The target is a cyclic-phosphate processing Receiver domain-containing protein from a marine sediment metagenome.

Target sequence: MLVFILEDDPVRMEKFIRELSCDEIHHVETVDAGKELLLKNKYDLLLLDHDLGGEQMVDSWKQNTGYQLAKFIPKTQNKDTPCITHTCNPAGADNILSVLPHAIKVPFPSLNIAAIGEFVEQHKQGM

Starting nanobody, numbered sequentially along the chain: QVQLQESGGGLVQAGGSLRLSCAASGNIDSIVAMGWYRQAPGKEREFVAGIYGSVTFYADSVKGRFTISRDNAKNTVYLQMNSLKPEDTAVYYCAAKLRGESDYYWGQGTQVTVSS

Predicted structure:
């Protein structure tokens, strides 16, 4: 299972690495890096945060959000890939679902990371 | 179109238990996930528990005390709430996610009040 993760919090990323049972993880912290990988690879699961924190920057950094990456995903081979947005930002989660209607929202503290493989299998069978 | 009807709320003393039910009707074959959210006065609605097939998700504040389950024959989802605390007091809302739809469907809510 090849998993894509958009996440800039190293504590969350350590938990993903420790608990996620998969063959390979592709981890990015920015929208631009995510676009490159999503064009090159077909993933079995997408895990999207919304708030890609960091330094305040001019208007270009408003475009470094999980929502902006989510808007790009339908243009790639990953348009139907199973997706969970794990953001704790309710408005960000709703925005992601508005462009990826097959996605579900589960706040990061509520993720059952160890059971994510079962979610992917059931998504394939229910979709 | 899905309709959700919650039941089972009420007043209970701290340490007690309640079981919430959410019956779904309408386009139930399109439901891919169901769950529970809650909203206390003056607070934002927060996720409590969800079920996607056999996979369950729980908020940290309820893990070990609450159990979500589904009866497919009745198209009903349950929330067994044990060891209730005053901070569990809220209106509890059932939610359903339909295949390919961005917006969730919501029930009317049921009040849970836990007294000390």
């Amino acid at each position: 299972m090849l998993v894509f993760i958009l996440e800039d919090d190293p504590v969350r990323m350590e938990k993903f690495i420790r608990e996620l049972s998969c063959d390979e993880i592709h981890h990015v912290e920015t929208v631009d890096a995510g676009k490159e990988l999503l064009l090159k690879n077909k993933y079995d699961l997408l895990l999207l945060d919304h708030d890609l924190g960091g330094e305040q920057m001019v208007d270009s950094w408003k475009q470094n959000t999980g929502y902006q990456l989510a808007k790009f995903i339908p243009k790639t081979q990953n348009k139907d890939t199973p997706c969970i947005t794990h953001t704790c930002n309710p408005a960000g989660a709703d925005n992601i679902l508005s462009v990826l209607p097959h996605a579900i929202k589960v706040p990061f503290p509520s993720l059952n990371i160890a059971a994510i493989g079962e979610f992917v299998e059931q998504h394939k069978q229910g979709m | 179109q899905v309709q959700l009807q919650e039941s089972g709320g009420g007043l209970v003393q701290a340490g007690g238990s309640l079981r919430l039910s959410c019956a779904a009707s309408g386009n139930i074959d399109s439901i891919v996930a169901m769950g529970w959210y809650r909203q206390a006065p003056g607070k934002e609605r927060e996720f409590v528990a969800g079920i996607y097939g056999s996979v369950t998700f729980y908020a940290d504040s309820v893990k070990g005390r609450f159990t979500i389950s589904r009866d497919n024959a009745k198209n009903t989802v349950y929330l067994q709430m044990n060891s209730l605390k005053p901070e569990d007091t809220a209106v509890y809302y059932c939610a359903a996610k339909l295949r390919g739809e961005s917006d969730y469907y919501w029930g009317q809510g049921t009040q849970v009040t836990v007294s000390s």

All structures and binding effects here are computed estimates, and none has been tested by experiment.

## Candidate 1

Problem: How do V55Y, F57Y and Y58H, all in CDR2, affect the starting nanobody?

Solution: The candidate ranks higher and becomes the parent. Binder Val55 packed only on target Glu118, whereas Tyr55 lies against target Asn112, Ala115, Ile116, Glu118 and Phe119 and hydrogen-bonds to the Asn112 backbone. Binder Tyr57 keeps target Val106 and trades Leu111 and Asn112 for Ile104. Binder His58, like the tyrosine before it, only grazes target Pro109 and Ser110, and binder Tyr52 loses its hydrogen bond to target His123. The broader contact at 55 plausibly helps, but this comparison cannot divide the credit.

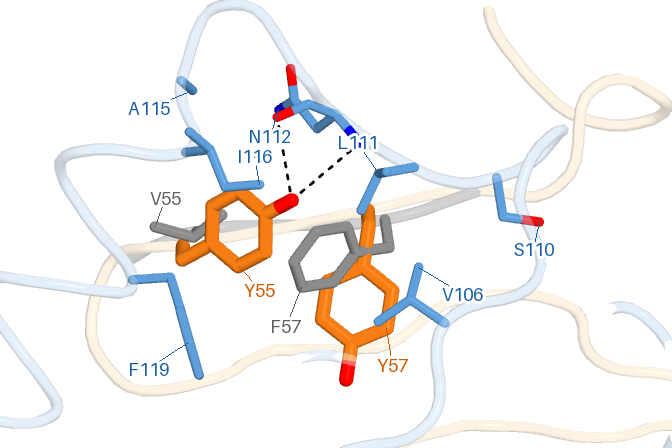
V55Y and F57Y near target Val106, Asn112, Ile116 and Phe119, with old side chains gray, new ones orange and target residues blue. Each close-up shows one of several predicted models, with close polar atoms joined by dashes; some don't hold up in repeat predictions, and the text doesn't count them.

## Candidate 2

Problem: What happens with S54N and Y55L in CDR2 and G100M in CDR3?

Solution: The set is predicted to diminish binding greatly. None of the new side chains holds a steady contact. Binder Ser54 and Gly100 only brushed the target, so losing the packing and hydrogen bond of Tyr55 is the likeliest cause, though it is not isolated here.

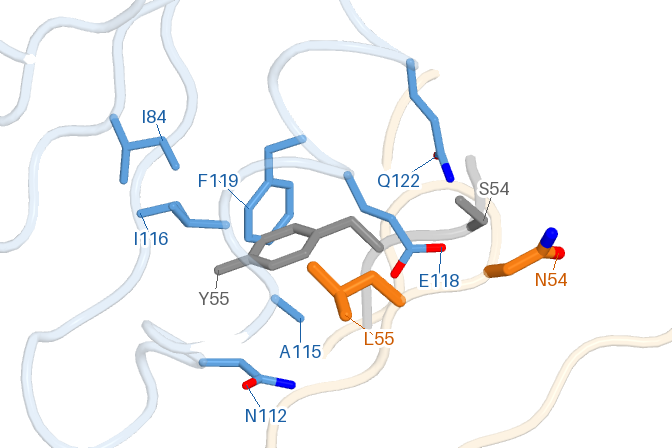
Y55L and S54N beside target Asn112, Ile116, Glu118, Phe119 and Gln122.

## Candidate 3

Problem: What does Y57W do in CDR2?

Solution: It ranks level with the parent, which is kept. Binder Trp57 rests on target Ile104 and Val106, as tyrosine did, and also reaches Ser110. This hydrophobic patch seems to accept a larger ring without rewarding it.

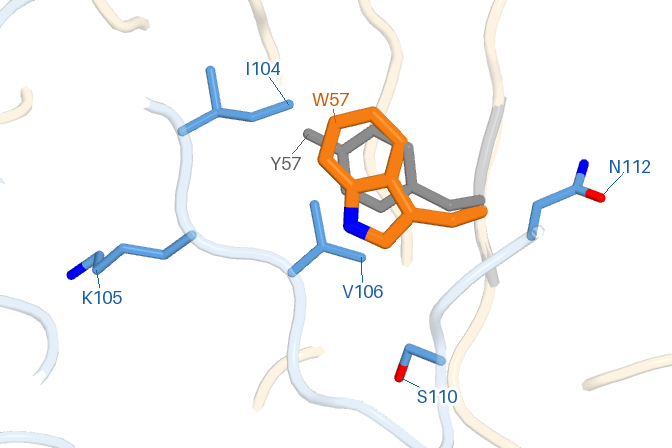
Y57W near target Ile104, Val106 and Ser110.

## Candidate 4

Problem: How does the parent respond to Y52W and Y57D in CDR2 plus Y104L in CDR3?

Solution: The candidate ranks far lower, and no reliable binding arrangement emerges. In the parent, Tyr52 packs against target Ile104, Phe119, Gln122 and His123, Tyr57 against target Ile104 and Val106, and Tyr104 against target Lys105. Aspartate should suit a hydrophobic patch poorly, but any of the substitutions could contribute.

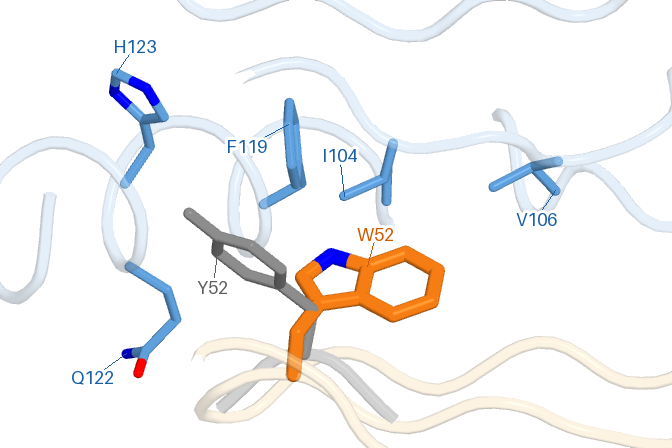
Y52W overlaid on the parent's pose, near target Ile104, Phe119, Gln122 and His123.

## Candidate 5

Problem: What follows from Y52D, Y55Q and Y57L, all in CDR2?

Solution: Predicted binding diminishes. With these rings gone, the nanobody shifts away from the patch around target Ile104 and Phe119. Binder Asp52 hydrogen-bonds to target His27, Gln55 packs on that same histidine, and Leu57 meets target Pro10, Met13 and Glu14. Binder Arg99 gains a salt bridge with target Asp23. These new contacts apparently do not replace the aromatic packing.

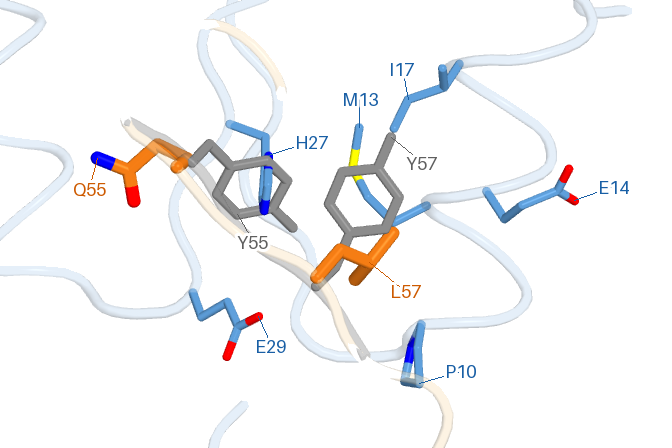
Y55Q and Y57L near target Pro10, Met13, Glu14 and His27, with the parent overlaid on the candidate's pose.

## Candidate 6

Problem: What is the effect of Y55F, which removes a hydroxyl from CDR2?

Solution: It ranks lower. The pose moves, and binder Phe55 lies on target Met13 and His27. Phenylalanine keeps the ring but cannot make tyrosine's hydrogen bond to the target Asn112 backbone, suggesting that this bond helps hold the ring in its original place.

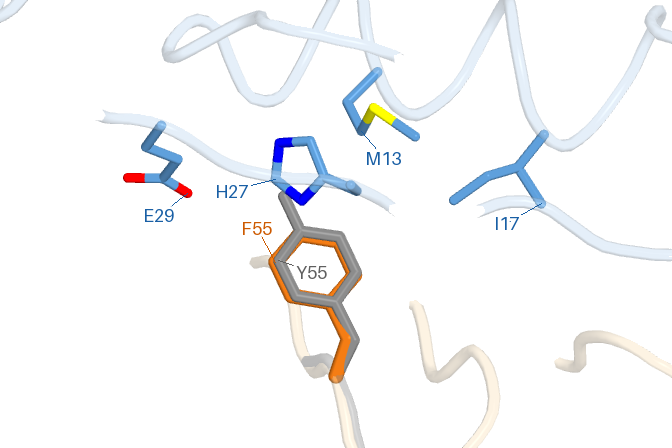
Y55F near target Met13 and His27, with the parent overlaid on the candidate's pose.

## Candidate 7

Problem: How does Y104Q in CDR3 fare?

Solution: It is predicted to diminish binding sharply, leaving no dependable model of the complex. Binder Tyr104 packed on Lys105, in a target strand. A flat ring can lie along a lysine's hydrocarbon stem, and flexible, polar glutamine probably offers a poorer surface.

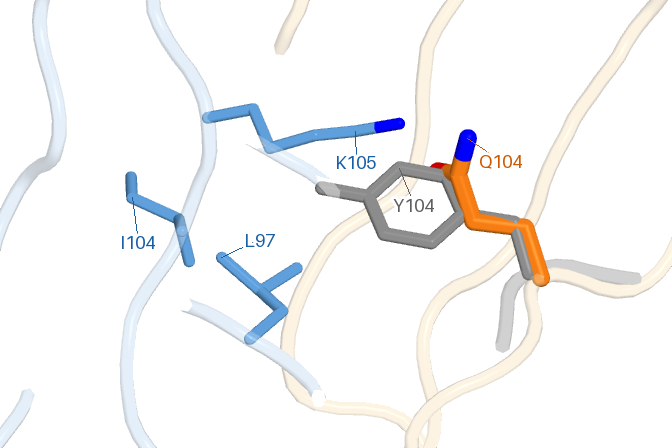
Y104Q overlaid on the parent's pose, near target Leu97, Ile104 and Lys105.

## Candidate 8

Problem: What do Y52A and Y55L in CDR2 do alongside G100W in CDR3?

Solution: Together they rank much lower, and the nanobody's placement becomes uncertain. The binder gives up both tyrosines that packed on target Phe119, and gains a bulky ring where Gly100 skimmed target Pro101. The lost packing could explain the drop, so this says little about tryptophan itself.

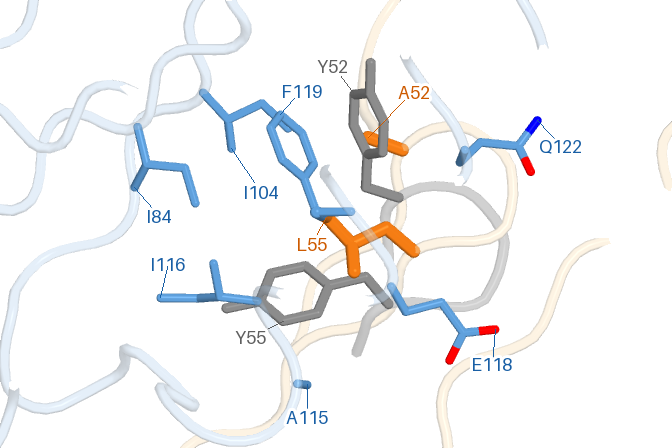
Y55L and Y52A near target Ile104, Ile116, Phe119 and Gln122.

## Candidate 9

Problem: What comes of R99K, which keeps a positive charge in CDR3?

Solution: The candidate ranks far lower, with no trustworthy pose. Binder Arg99 hydrogen-bonded to the backbone of Gly126, near the end of the target chain. Charge alone seems insufficient: arginine's longer reach and flat, hydrogen-donating tip may be what this contact needs.

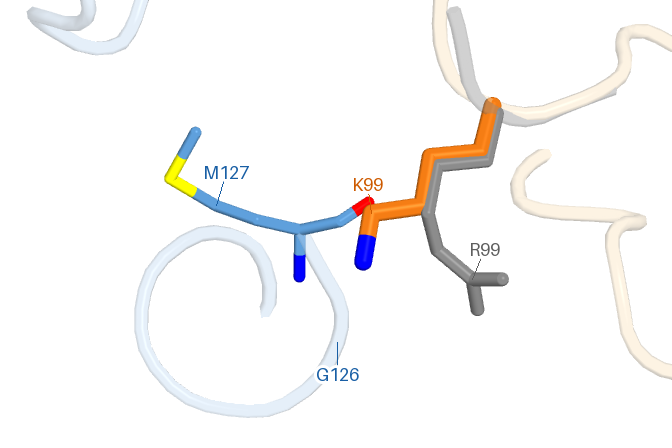
R99K overlaid on the parent's pose, near target Gly126 and Met127.

## Candidate 10

Problem: How do Y55R in CDR2 and S102R and Y104L in CDR3 change the prediction?

Solution: They greatly diminish predicted binding, and no clear docking arrangement remains. The parent's Ser102 hydrogen-bonds to the backbone of target Leu97, while its Tyr55 and Tyr104 pack on the target's Asn112 to Phe119 stretch and Lys105, respectively. Replacing either tyrosine alone has already proved costly, so the effect of Arg102 stays unknown.

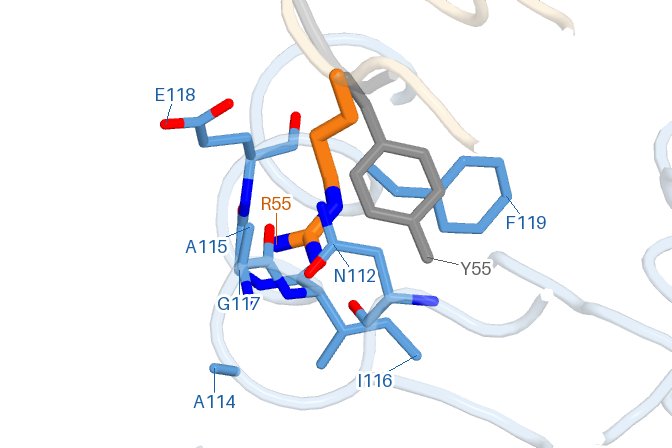
Y55R overlaid on the parent's pose, near target Asn112, Ile116, Glu118 and Phe119.

## Candidate 11

Problem: What does the small, polar substitution Y55N do in CDR2?

Solution: It ranks below the parent. The nanobody relocates, with Asn55 just brushing target His27, while binder Tyr57 hydrogen-bonds to that histidine and packs on target Pro10 and Met13. Asparagine can form hydrogen bonds, but probably lacks the reach and surface to stand in for Tyr55.

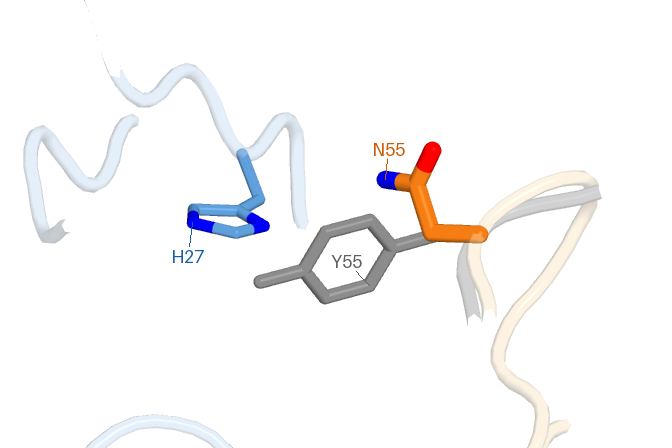
Y55N near target His27, with the parent overlaid on the candidate's pose.

## Candidate 12

Problem: Where does Y57Q in CDR2 place the design?

Solution: It ranks far lower, and the complex cannot be modeled with confidence. Binder Tyr57 covered target Ile104 and Val106. Since tryptophan is tolerated here and glutamine is not, these greasy side chains appear to favor a broad ring over a polar amide.

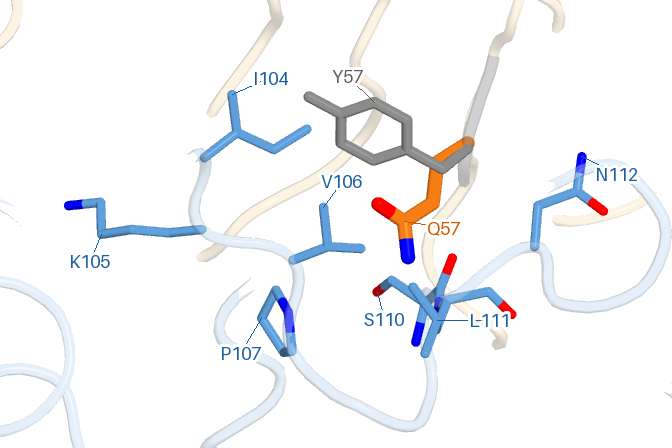
Y57Q overlaid on the parent's pose, near target Ile104, Val106 and Pro107.

## Candidate 13

Problem: What happens when Y55V restores the starting residue at this CDR2 position?

Solution: Predicted binding diminishes steeply, and no settled pose is found. Valine cannot supply tyrosine's hydrogen bond to target Asn112 and is probably too short to cover Ile116 and Phe119. With Tyr57 and His58 still present in the binder, this reversal supports a major role for Tyr55 in candidate 1.

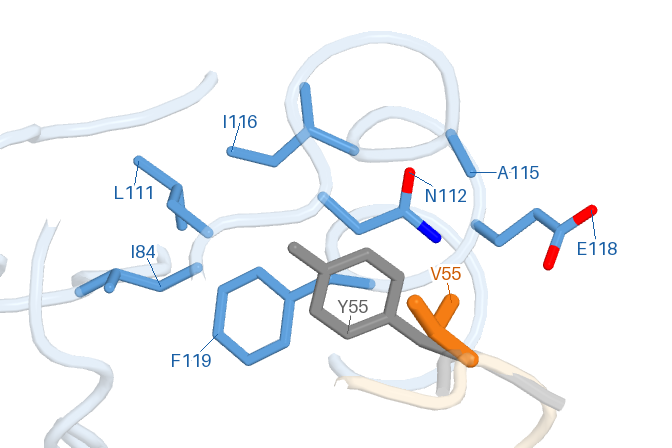
Y55V overlaid on the parent's pose, near target Asn112, Ile116, Glu118 and Phe119.

## Candidate 14

Problem: How does I28T in CDR1 affect the design?

Solution: The substitution is predicted to boost binding, and this candidate becomes the parent. Neither isoleucine nor threonine at binder position 28 makes a lasting contact with the target, so the contacts do not explain the gain.

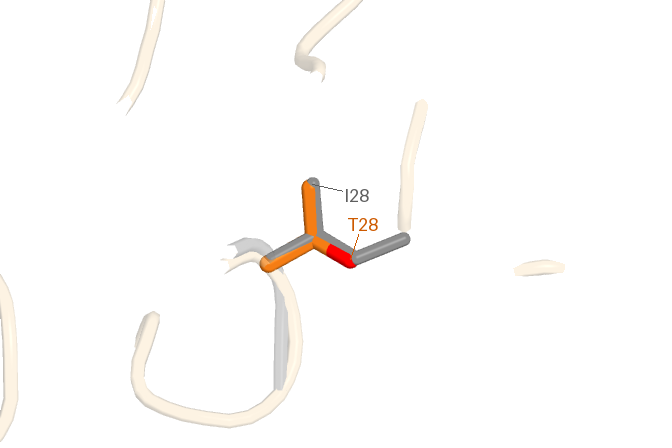
I28T, with no target residue close enough to draw.

## Candidate 15

Problem: What results from S54T and Y55H in CDR2 with Y104T in CDR3?

Solution: The combination ranks much lower and yields no convincing pose. In this parent, the Ser54 backbone hydrogen-bonds to target Gln122, Tyr55 bonds to target Asn112 and packs around Phe119, and Tyr104 rests on target Lys105. Shortening both tyrosines may well be responsible, but the effects cannot be separated.

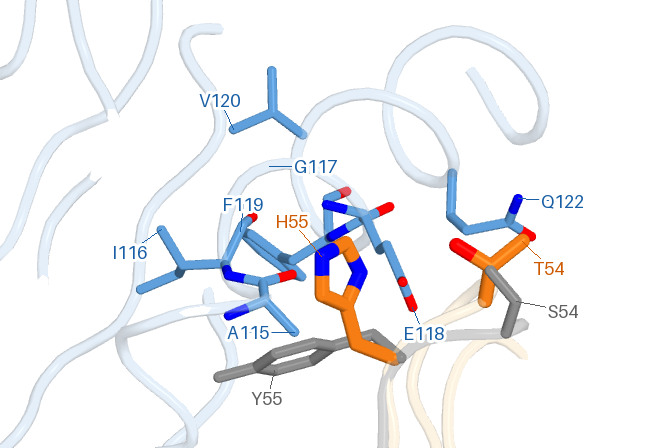
Y55H and S54T overlaid on the parent's pose, near target Ile116, Glu118, Phe119 and Gln122.

## Candidate 16

Problem: What does S54D do by adding a negative charge to CDR2?

Solution: It is predicted to diminish binding. The nanobody adopts a different pose, in which Asp54 has no steady partner and the backbone hydrogen bond to target Gln122 is gone. Repulsion from nearby target Glu118, or a change in loop shape, could be the reason.

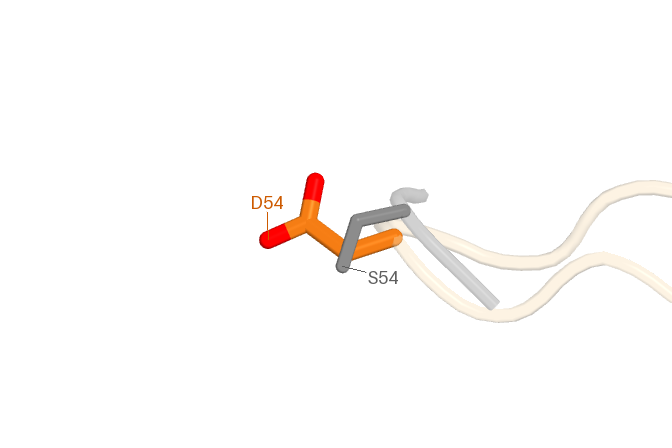
S54D with the parent overlaid on the candidate's pose and no target residue close enough to draw.

## Candidate 17

Problem: How does H58Y, a return to the starting residue in CDR2, compare?

Solution: It ranks lower, so binder His58 stays. Both side chains make only glancing contact with target Pro109 and Ser110, which leaves the preference for histidine unexplained.

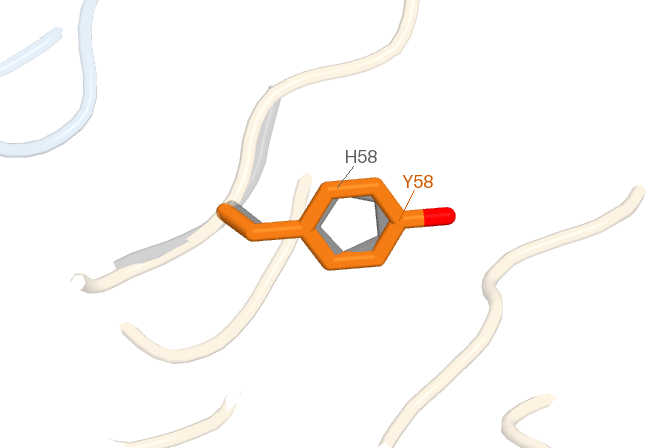
H58Y, with no target residue close enough to draw.

## Candidate 18

Problem: What is the effect of G100L in CDR3?

Solution: The candidate ranks higher and is carried forward. Binder Gly100 only skimmed target Pro101, whereas Leu100 packs on His102 in the same target loop. Binder Tyr104 gains a hydrogen bond to the target Lys105 backbone, while binder Lys97 stops packing on target Ile104. Leucine probably helps by adding nonpolar surface against the histidine ring, and may also steady CDR3.

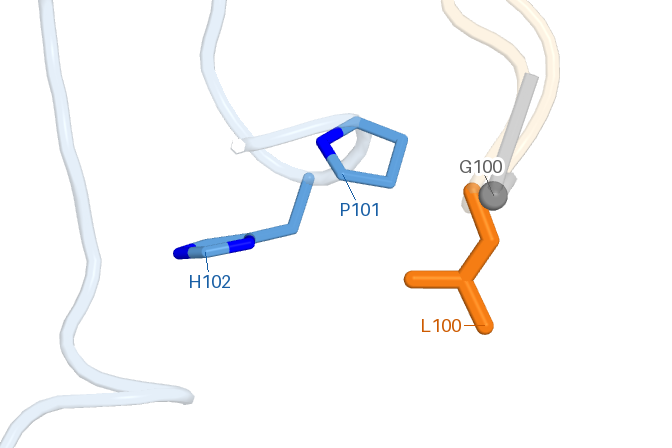
G100L near target Pro101 and His102.

## The resulting design

Candidate 18 is the best overall. It carries I28T, V55Y, F57Y, Y58H and G100L, ranks far above the starting nanobody, and has a confidently predicted interface.

Final sequence: QVQLQESGGGLVQAGGSLRLSCAASGNTDSIVAMGWYRQAPGKEREFVAGIYGSYTYHADSVKGRFTISRDNAKNTVYLQMNSLKPEDTAVYYCAAKLRLESDYYWGQGTQVTVSS

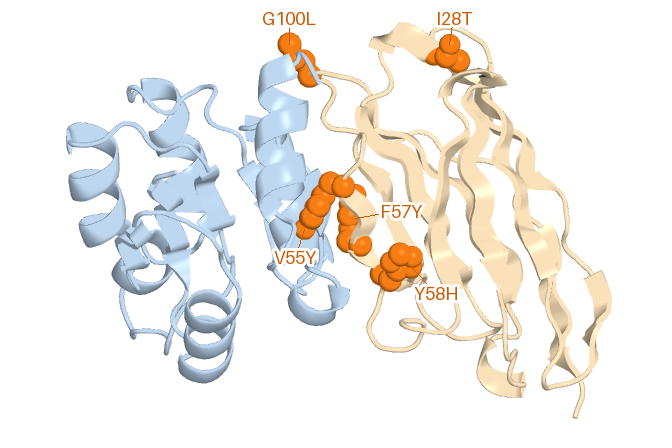
The whole final complex, with the target pale blue, the binder pale orange and side chains that differ from the start as orange spheres.

## What this target wants from a binder

The predictions favor aromatic side chains in CDR2. Binder position 55 prefers tyrosine, whose ring covers target Ala115, Ile116, Glu118 and Phe119 while its hydroxyl bonds to the Asn112 backbone. Position 57 takes tyrosine or tryptophan against target Val106. Binder Tyr52 packs on target Ile104, Phe119, Gln122 and Met127, although it was only ever replaced alongside other residues.

In CDR3, the models favor Arg99 reaching the target Gly126 backbone, Leu100 against target His102, and Tyr104 along target Lys105. Binder Lys97 and Ser102 add hydrogen bonds to the backbone of target Pro101 and Leu97, respectively. Framework residues Phe47, Asp60 and Lys63 meet the target around Pro107 to Ser110, but their importance is untested. Binder Thr28 and His58 are preferred for reasons the contacts do not reveal.

The predictions argue against replacing binder Tyr55, putting glutamine at 57 or 104, or placing aspartate at 54. Even the conservative Y55F and R99K diminish predicted binding, and candidates that drift toward target His27 all rank below their parent.